The binder covers a patch of a Streptomyces DUF1330 domain-containing protein where a helix, several strands and their loops meet. Aromatic and aliphatic side chains lie here among charged ones, many of them acidic. The binder is a nanobody, with recognition loops CDR1, CDR2 and CDR3.

Target sequence: MMRTSGLVPTPEQAAGLLAGEGSGEIVMVNLLKFSDRPEEYGRYEELVRERLADVGAELRWVGLVEHLVVGDPALDGWDAVALVAYPSKEAFTKMVTSGQYQEAAGYRDRGLAATVLLCCTGREGAR

Starting nanobody: QVQLVESGGGLVQAGGSLRLSCTASGYDLTIIFAAWYRQAPGKERELVAAINNRGKTNYADSVKGRFTISRDNTKNTVSLQMDSLKPEDTAVYYCNAFIFIREERRFRDFWGQGTQVTVSS

Predicted structure:
């Protein structure tokens, strides 16, 4: 079975996250493109809320993509952006490797056609 | 609080037309994905038509060329224009919508209660 979805990190992407410096706050920027089963993502969102709380994470912002203003048209088609703050990379890693998260992750995979997840730092005014 | 309000069903002769309408009631919401399903007695529910937030549509083969799904984002309404109706189209039609509710910062799925469409020979 070939996986072409890009819905899970590659080993290289996972290693890159762990190799970076810093134990401080990160913001995960999620770009979301819903699949033909978007209600599955709704279920994921319900389930993950408690997992976020378990590690001290906070949903900071959610917005709908209305229009691609600048960029390659091939990058069009995103539906939403979510910003989630984690106290550290370790908090994020703890969450996504937990058994409770793994149950929720299946719903995420079925509810999305594509995603990008960017680990960001930047603090001025954030805390 | 959010409800899908359906209208437009009824009895029509074969070859006729009907327009179903589904309106999402509520404040500061956006329909992301909407669909019409139908279920005839003794049969499983089937997808009829779907439309995403960018207007891209998808249709069951049995209705292509005869049915048109559309949306009006200013009224949070999704409509199904049904032309050239056949007795085989007789069913209860259900509106389904995946909606972003801004105040809650949540994506939630909703179903209407259904509206009967009956096509007589």
């Amino acid at each position: 079975m070939m996986r072409t979805s890009g819905l899970v990190p590659t080993p290289e992407q996972a290693a890159g996250l762990l190799a970076g410096e810093g134990s401080g706050e990160i913001v995960m920027v999620n770009l979301l493109k819903f699949s033909d089963r978007p209600e599955e993502y709704g279920r994921y969102e319900e389930l993950v809320r408690e997992r976020l709380a378990d590690v001290g994470a906070e949903l900071r912002w959610v917005g709908l993509v209305e229009h691609l203003v600048v960029g390659d048209p091939a990058l069009d088609g995103w539906d939403a952006v979510a910003l989630v703050a984690y106290p550290s990379k370790e908090a994020f890693t703890k969450m996504v490797t937990s058994g409770q998260y793994q149950e929720a992750a299946g719903y995420r995979d079925r509810g999305l056609a594509a995603t990008v997840l960017l680990c960001c730092t930047g603090r001025e005014g954030a805390r | 609080q959010v409800q899908l309000v359906e209208s437009g069903g009824g009895l029509v002769q074969a070859g006729g037309s009907l327009r179903l309408s589904c309106t999402a009631s509520g404040y500061d919401l956006t329909i992301i994905f909407a669909a019409w399903y139908r279920q005839a007695p003794g049969k499983e529910r089937e997808l009829v038509a779907a439309i995403n937030n960018r207007g891209k549509t998808n249709y069951a083969d049995s209705v292509k060329g005869r049915f048109t799904i559309s949306r009006d984002n200013t009224k949070n309404t999704v409509s199904l224009q049904m032309d050239s109706l056949k007795p085989e189209d007789t069913a209860v039609y259900y509106c389904n919508a995946f909606i972003f509710i801004r105040e809650e910062r949540r994506f939630r799925d909703f179903w209407g209660q259904g509206t009967q469409v009956t096509v007589s020979s």

All structures and effects here are computational, with each verdict resting on a predicted interface instead of an assay. Each candidate is compared with the baseline, the best design up to that point. Edited residues always belong to the binder, and the residues they touch to the target. Numbering is sequential along each chain and follows no antibody scheme.

## Candidate 1: positions 32, 105 and 107

The edits are isoleucine 32 to leucine in CDR1, and arginine 105 to tyrosine and phenylalanine 107 to leucine in CDR3. Ile32 rests on Phe34 and Leu64, and Arg105 hydrogen-bonds to the Arg60 backbone. Phe107 lies against Phe34, Glu45, Val62 and Leu64.

The combination is predicted to diminish binding. Tyr105 spreads along the target strand from Leu59 to Val62, but Leu32 loses Phe34 and Leu107 only grazes its neighbors. Thinner hydrophobic packing may outweigh whatever the tyrosine adds.

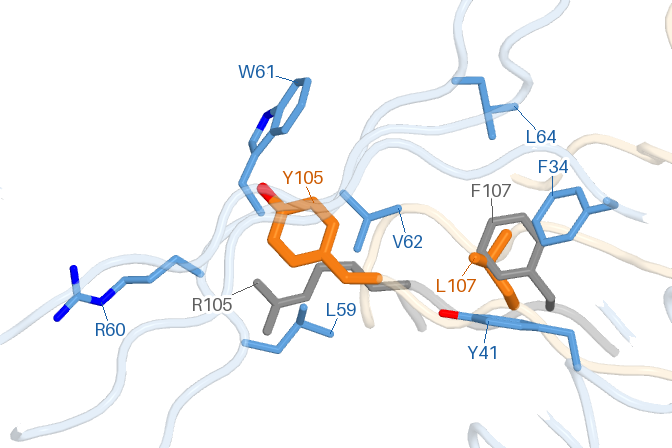
Phenylalanine 107 to leucine and arginine 105 to tyrosine near Phe34, Trp61 and Val62, with old side chains gray, new ones orange and target residues blue. Only one of the repeated predictions is pictured each time, with dashes for its possible hydrogen bonds; only those that persist from model to model count as bonds in the text.

## Candidate 2: positions 32, 33 and 53

This candidate changes isoleucine 32 to phenylalanine, phenylalanine 33 to isoleucine and, in CDR2, asparagine 53 to tyrosine. Ile32 contacts Phe34 and Leu64, Phe33 covers Pro38, and Asn53 brushes Asp79.

Predicted affinity is much lower. Phe32 keeps its partners and adds Asp79, Ile33 still meets Pro38, and Tyr53 skims Leu64 through Glu66. The new rings may fit poorly, but the contacts do not explain so large a loss.

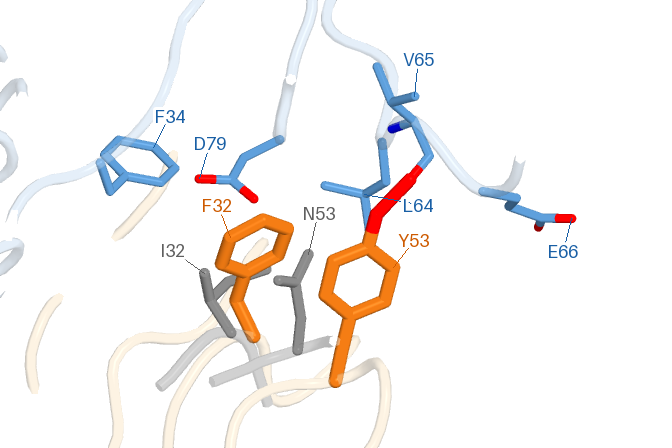
Isoleucine 32 to phenylalanine and asparagine 53 to tyrosine near target Phe34, Leu64 and Asp79.

## Candidate 3: positions 33, 53 and 105

The edits are phenylalanine 33 to lysine, asparagine 53 to leucine and arginine 105 to tyrosine. The old residues respectively cover Pro38, brush Asp79 and bond to the Arg60 backbone.

Together they are expected to enhance affinity, and all three enter the baseline. Lys33 retains Pro38 and hydrogen-bonds to the Asp36 backbone, Tyr105 settles on Trp61 and Val62, and Leu53 remains marginal. A cation plausibly suits the acidic loop and a ring the hydrophobic strand, though their shares cannot be separated.

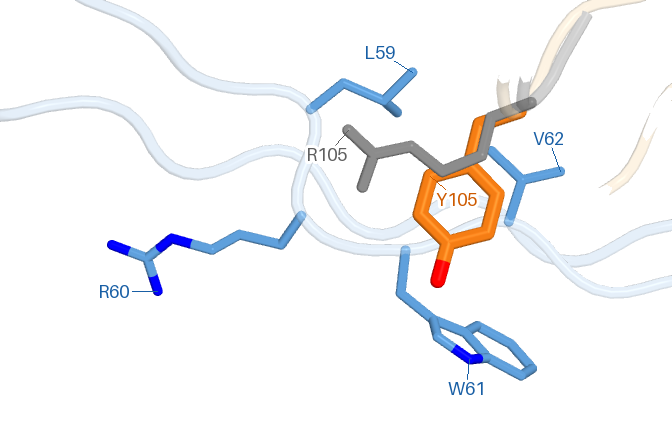
Arginine 105 to tyrosine beside target Arg60, Trp61 and Val62.

## Candidate 4: position 102

The lone edit is arginine 102 to tyrosine, at a CDR3 position with no lasting target contact.

The result is a predicted gain, and Tyr102 is carried forward. It only grazes Leu64, but the binder's Leu53 now packs against Leu64 and Glu66, and its Arg54 against Val65, while its Lys33 loosens. The benefit may be indirect, through the way the loops sit.

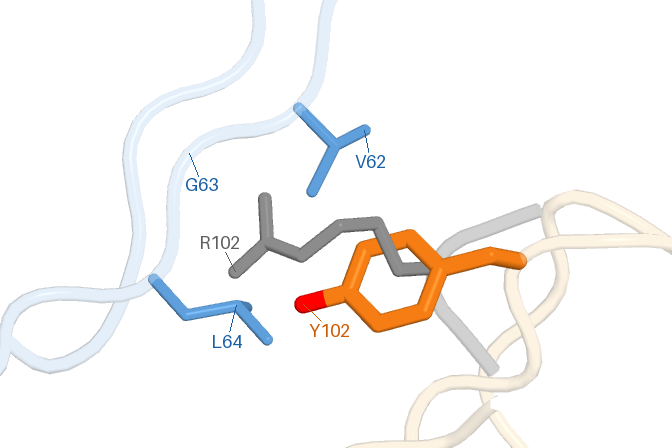
Arginine 102 to tyrosine near target Val62, Gly63 and Leu64.

## Candidate 5: position 98

In CDR3, the edit is phenylalanine 98 to leucine. The ring lies against Phe34, Pro38 and Glu39, at the start of the target helix.

This is predicted to weaken binding greatly. Leu98 trades Glu39 for Tyr41, and the binder's Lys33 gains a salt bridge to Asp36, but CDR2 loses contacts with Glu66 and Gly77. In this setting, the smaller side chain may shift the binder at a cost elsewhere.

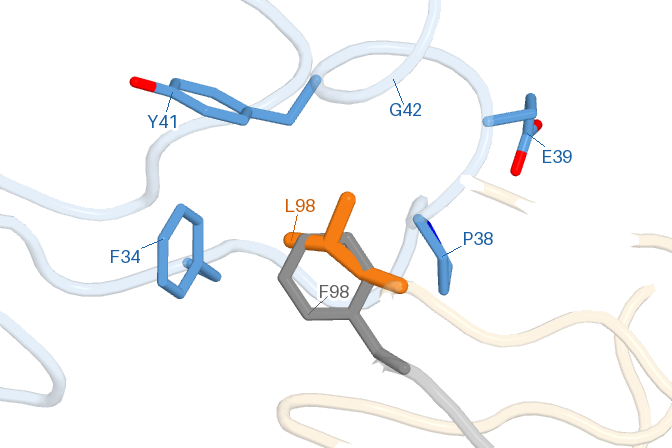
Phenylalanine 98 to leucine among target Phe34, Pro38, Glu39 and Tyr41.

## Candidate 6: positions 32, 53 and 106

The edits are isoleucine 32 to valine, leucine 53 to glutamine and arginine 106 to histidine. Ile32 touches Phe34 and Leu64, Leu53 touches Leu64 and Glu66, and Arg106 lies against the like-charged Arg49.

They are expected to reduce affinity. Val32 keeps its partners, Gln53 bonds to the backbone at Val65 and Asp79, and His106 bonds to Glu45 and Arg49. However, the binder's Arg54 loses its Asp79 salt bridge. New hydrogen bonds, which compete with water, may not repay the lost packing and charge pairing.

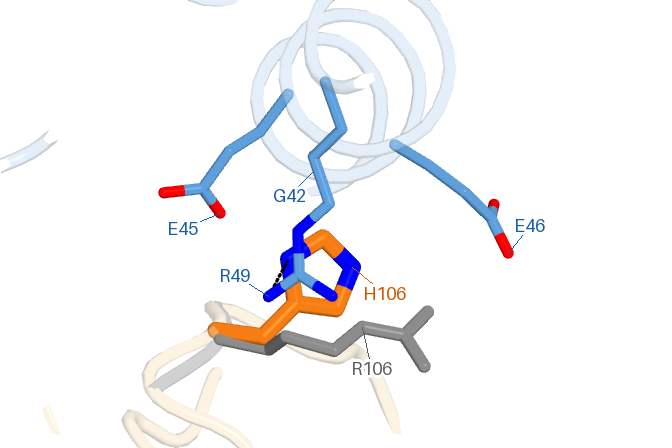
Arginine 106 to histidine beside target Glu45, Glu46 and Arg49.

## Candidate 7: position 107

Here phenylalanine 107 to leucine stands alone. The ring sits among Phe34, Tyr41, Glu45, Val62 and Leu64, and the residue's backbone bonds to Glu45.

A large predicted loss follows. Leu107 reaches only Tyr41 and Glu45, and the backbone bond disappears. Leucine is hydrophobic too, so the likely shortfall is size and shape: it cannot span from helix to strand as the ring does.

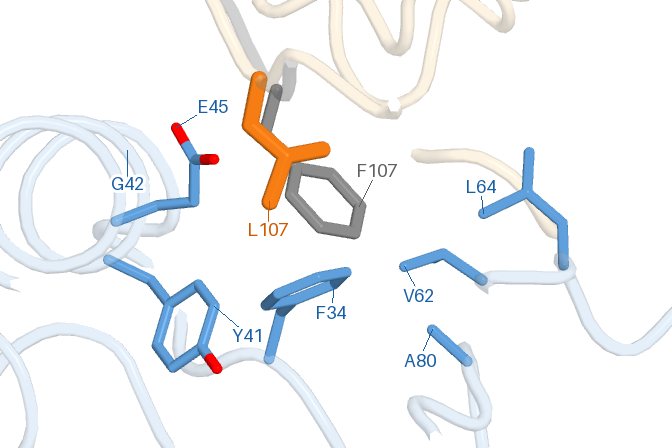
Phenylalanine 107 to leucine among target Phe34, Tyr41, Glu45, Val62 and Leu64.

## Candidate 8: positions 53, 54 and 107

This candidate combines leucine 53 to tyrosine, arginine 54 to asparagine and phenylalanine 107 to leucine. Leu53 rests on Leu64 and Glu66, and Phe107 spans helix and strand. Arg54 pairs with Asp76 and Asp79 and bonds to the backbone at Gly77 and Trp78.

Predicted affinity falls sharply. Tyr53 adds Val65, but Asn54 keeps only Glu66, and Leu107 again falls short. Losing the salt bridges probably hurts, although Leu107 alone could account for the outcome.

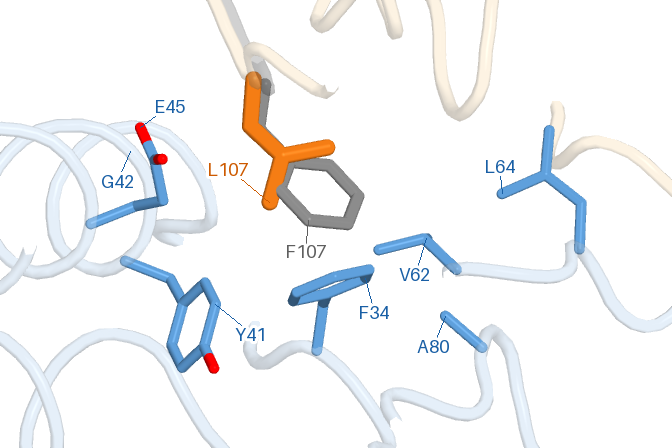
Phenylalanine 107 to leucine near target Phe34, Tyr41 and Val62.

## Candidate 9: positions 104, 107 and 109

The CDR3 edits are glutamate 104 to asparagine, phenylalanine 107 to arginine and aspartate 109 to proline. Glu104 grazes Arg49, Phe107 fills the hydrophobic hollow by Phe34, and Asp109 sits against the like-charged Glu39.

The set is predicted to diminish binding severely. Asn104 stays peripheral and Pro109 leaves the target. Arg107 keeps Phe34 and forms a salt bridge with Glu45, but gives up Tyr41, Val62 and Leu64. A charge pair seems a poor substitute for that packing, and proline may also distort the loop.

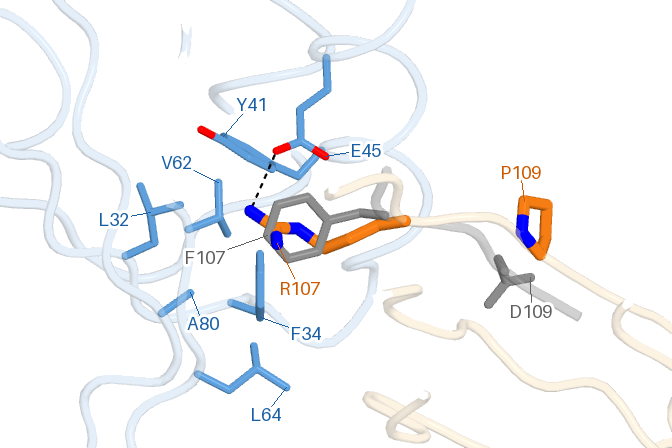
Phenylalanine 107 to arginine and aspartate 109 to proline, with target Phe34, Tyr41 and Glu45.

## Candidate 10: positions 100, 102 and 109

The edits are phenylalanine 100 to isoleucine, tyrosine 102 to valine and aspartate 109 to tyrosine. Phe100 covers Val62 and Leu64, Tyr102 brushes Leu64, and Asp109 abuts Glu39.

Affinity is expected to be far lower. Ile100 and Tyr109 keep the same partners, Val102 loses touch, and CDR2 slips from Glu66 and Gly77. Replacing the rings at 100 and 102 with smaller, branched side chains may remove support for the loops.

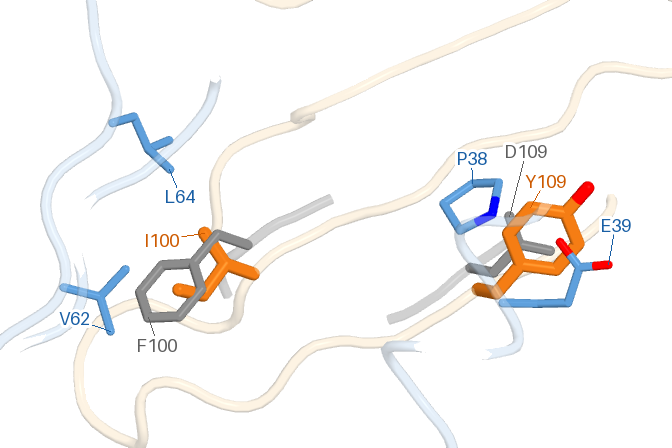
Phenylalanine 100 to isoleucine and aspartate 109 to tyrosine near target Val62, Leu64 and Glu39.

## Candidate 11: position 98

The edit, phenylalanine 98 to tyrosine, adds a hydroxyl to the ring that meets Phe34, Pro38 and Glu39.

It brings a steep predicted loss. Tyr98 hydrogen-bonds to the Gly42 backbone but leaves Phe34, while the binder's Leu53 comes off Leu64 and Glu66. Accommodating the hydroxyl probably draws the ring away from its hydrophobic partner.

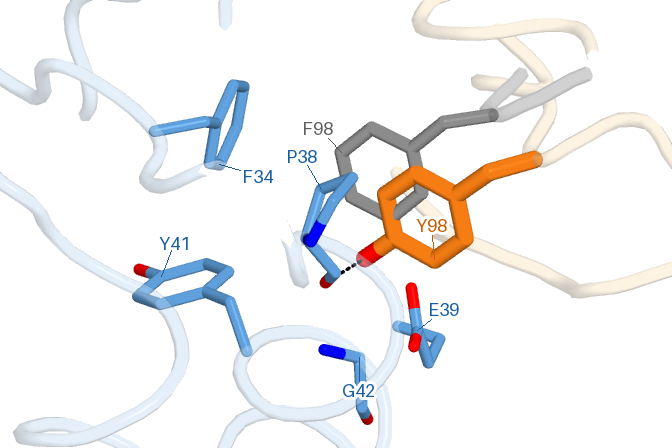
Phenylalanine 98 to tyrosine near target Phe34, Pro38 and Gly42.

## Candidate 12: positions 32, 105 and 107

The edits are isoleucine 32 to phenylalanine, tyrosine 105 to leucine and phenylalanine 107 to proline. Ile32 and Phe107 share Phe34 and Leu64, while Tyr105 lies along Leu59, Trp61 and Val62 and bonds to the Val62 backbone.

The candidate is predicted to weaken binding drastically. Its placement on the target is too uncertain for new contacts to be described. Removing both CDR3 rings, with proline also constraining the backbone, is a plausible cause.

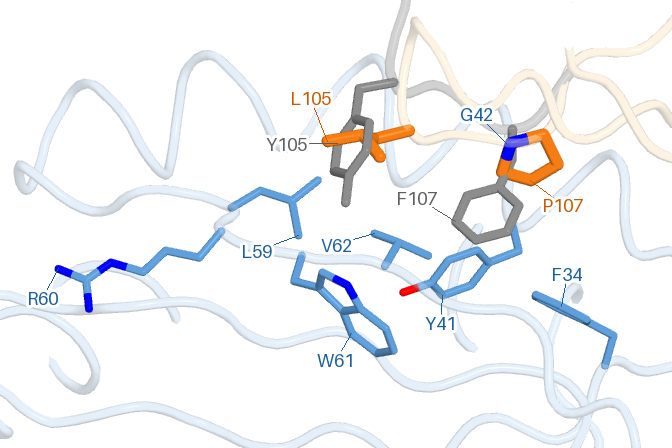
Phenylalanine 107 to proline and tyrosine 105 to leucine, with target Phe34, Trp61 and Val62.

## Candidate 13: position 33

The edit is lysine 33 to isoleucine. In this baseline, the binder's lysine only brushes Ser35, Asp36 and Pro38.

Predicted affinity is essentially unchanged, so lysine stays. Ile33 packs against Phe34 and Pro38, suggesting that modest hydrophobic contact can stand in for a loosely engaged charge.

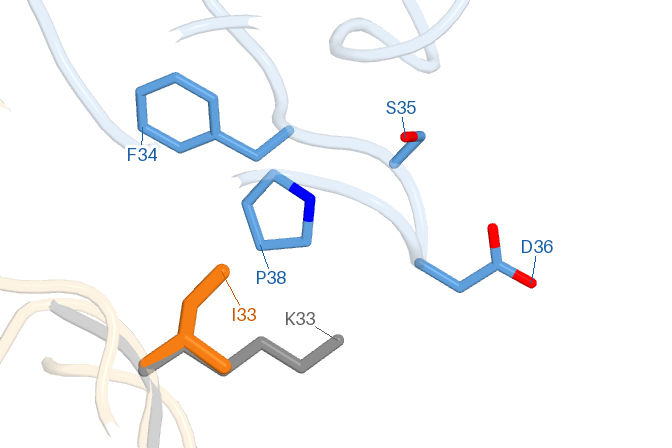
Lysine 33 to isoleucine beside target Phe34, Asp36 and Pro38.

## Candidate 14: positions 58, 98 and 109

This candidate joins asparagine 58 to serine, phenylalanine 98 to leucine and aspartate 109 to asparagine. Asn58, in CDR2, has no stable contact. Phe98 meets Phe34, Pro38 and Glu39, and Asp109 also faces Glu39.

The trio is predicted to boost binding and is carried forward. Ser58 bonds to Asp36, Leu98 packs against Phe34 and Tyr41, and Asn109 bonds to the Pro38 backbone. The binder's Lys33 forms a salt bridge with Asp36.

Leu98 alone was a large predicted loss, so its effect depends on context. Relieving repulsion at Glu39 and securing Asp36 may favor a position in which leucine fits.

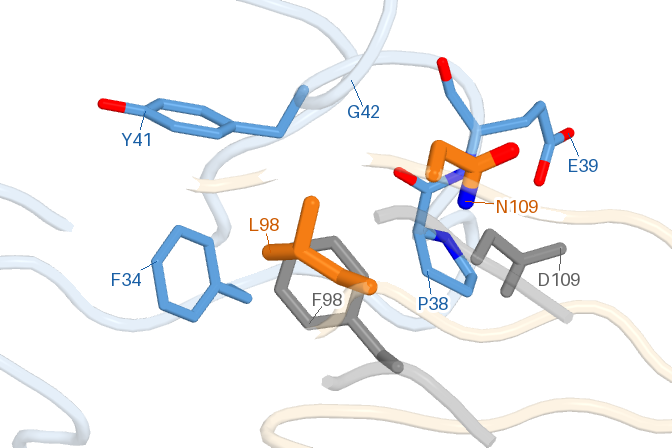
Phenylalanine 98 to leucine and aspartate 109 to asparagine near target Phe34, Pro38, Glu39 and Tyr41.

## Candidate 15: position 98

The edit is leucine 98 to isoleucine, exchanging the side chain on Phe34 and Tyr41 for its isomer.

Predicted affinity is lower. Ile98 keeps both partners and adds Pro38, so the contacts give no clear explanation. Branching nearer the backbone may fit less comfortably.

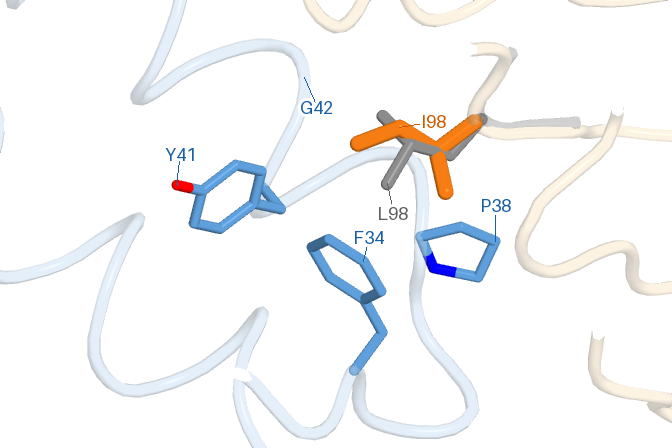
Leucine 98 to isoleucine among target Phe34, Pro38 and Tyr41.

## Candidate 16: position 100

The edit is phenylalanine 100 to asparagine, replacing a ring that now rests on Val62.

This is expected to reduce affinity. Asn100 touches Leu64 instead, and the binder's Tyr105 loses its bond to the Val62 backbone. A small polar amide probably covers this hydrophobic strand poorly.

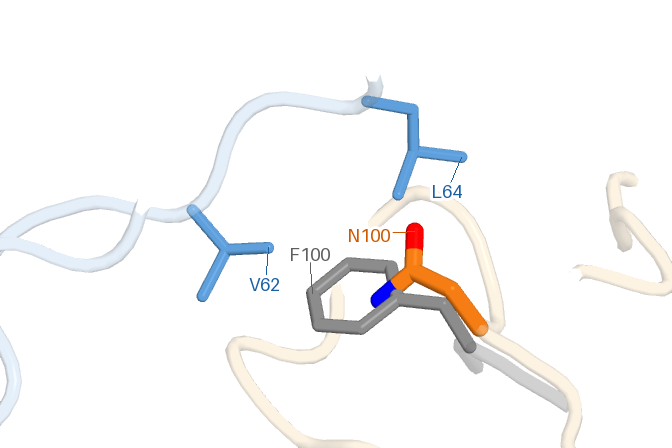
Phenylalanine 100 to asparagine beside target Val62 and Leu64.

## Candidate 17: position 98

The edit is leucine 98 to tyrosine, at the contact with Phe34 and Tyr41.

The predicted loss is large. Tyr98 touches Phe34 and Pro38 but not Tyr41, and the binder's Lys33 loses its hold on Phe34. Tyrosine fares badly in both backgrounds, perhaps because this site has little room for its hydroxyl-tipped ring.

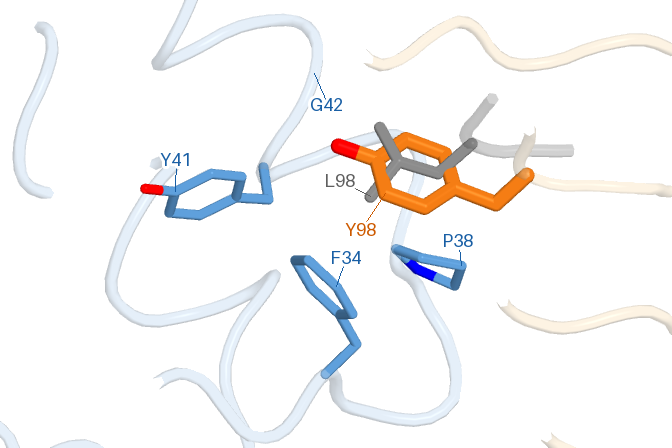
Leucine 98 to tyrosine among target Phe34, Pro38 and Tyr41.

## Candidate 18: positions 58, 106 and 109

The edits are serine 58 to histidine, arginine 106 to aspartate and asparagine 109 to alanine. Ser58 bonds to Asp36, Arg106 pairs with Glu45 beside Arg49, and Asn109 bonds to the Pro38 backbone.

No appreciable change in binding is predicted, and the baseline stands. His58 preserves the Asp36 bond, Asp106 pairs with Arg49, and Ala109 still touches Glu39. With both charges on offer from the helix, one salt bridge may simply replace another.

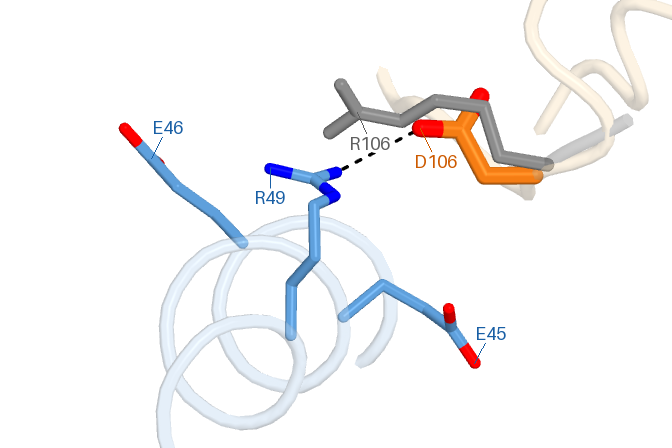
Arginine 106 to aspartate beside target Glu45, Glu46 and Arg49.

## What the target asks of a binder

The best design is candidate 14, which has a confidently modelled interface and far higher predicted affinity than the start. It accumulates the binder substitutions Lys33, Leu53, Ser58, Leu98, Tyr102, Tyr105 and Asn109.

Final nanobody: QVQLVESGGGLVQAGGSLRLSCTASGYDLTIIKAAWYRQAPGKERELVAAINLRGKTSYADSVKGRFTISRDNTKNTVSLQMDSLKPEDTAVYYCNALIFIYEEYRFRNFWGQGTQVTVSS

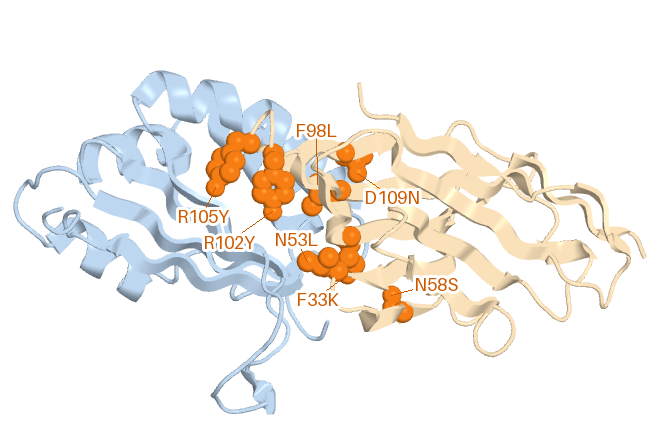
The whole final complex, with the target pale blue, the binder pale orange and side chains that differ from the start as orange spheres.

The predictions favor hydrophobic coverage of the target's Phe34, Tyr41, Val62 and Leu64. On the binder, phenylalanine at 107 has the strongest support, followed by phenylalanine at 100. Tyrosine at 102 helps, apparently indirectly. Ile32 and Tyr105 complete the packing, although neither is tested alone. Position 98 favors phenylalanine, or leucine when accompanied by Ser58 and Asn109.

Around this core, the favored design answers the target's acids with cations and hydrogen-bond donors: Arg54 at Asp76, Lys33 and Ser58 at Asp36, and neutral Asn109 at Glu39. Binder positions 33, 58, 106 and 109 appear to allow some alternatives.

The predictions argue against shrinking the ring at 107, a small polar residue at 100, tyrosine or isoleucine at 98, and giving up core packing for an extra polar contact.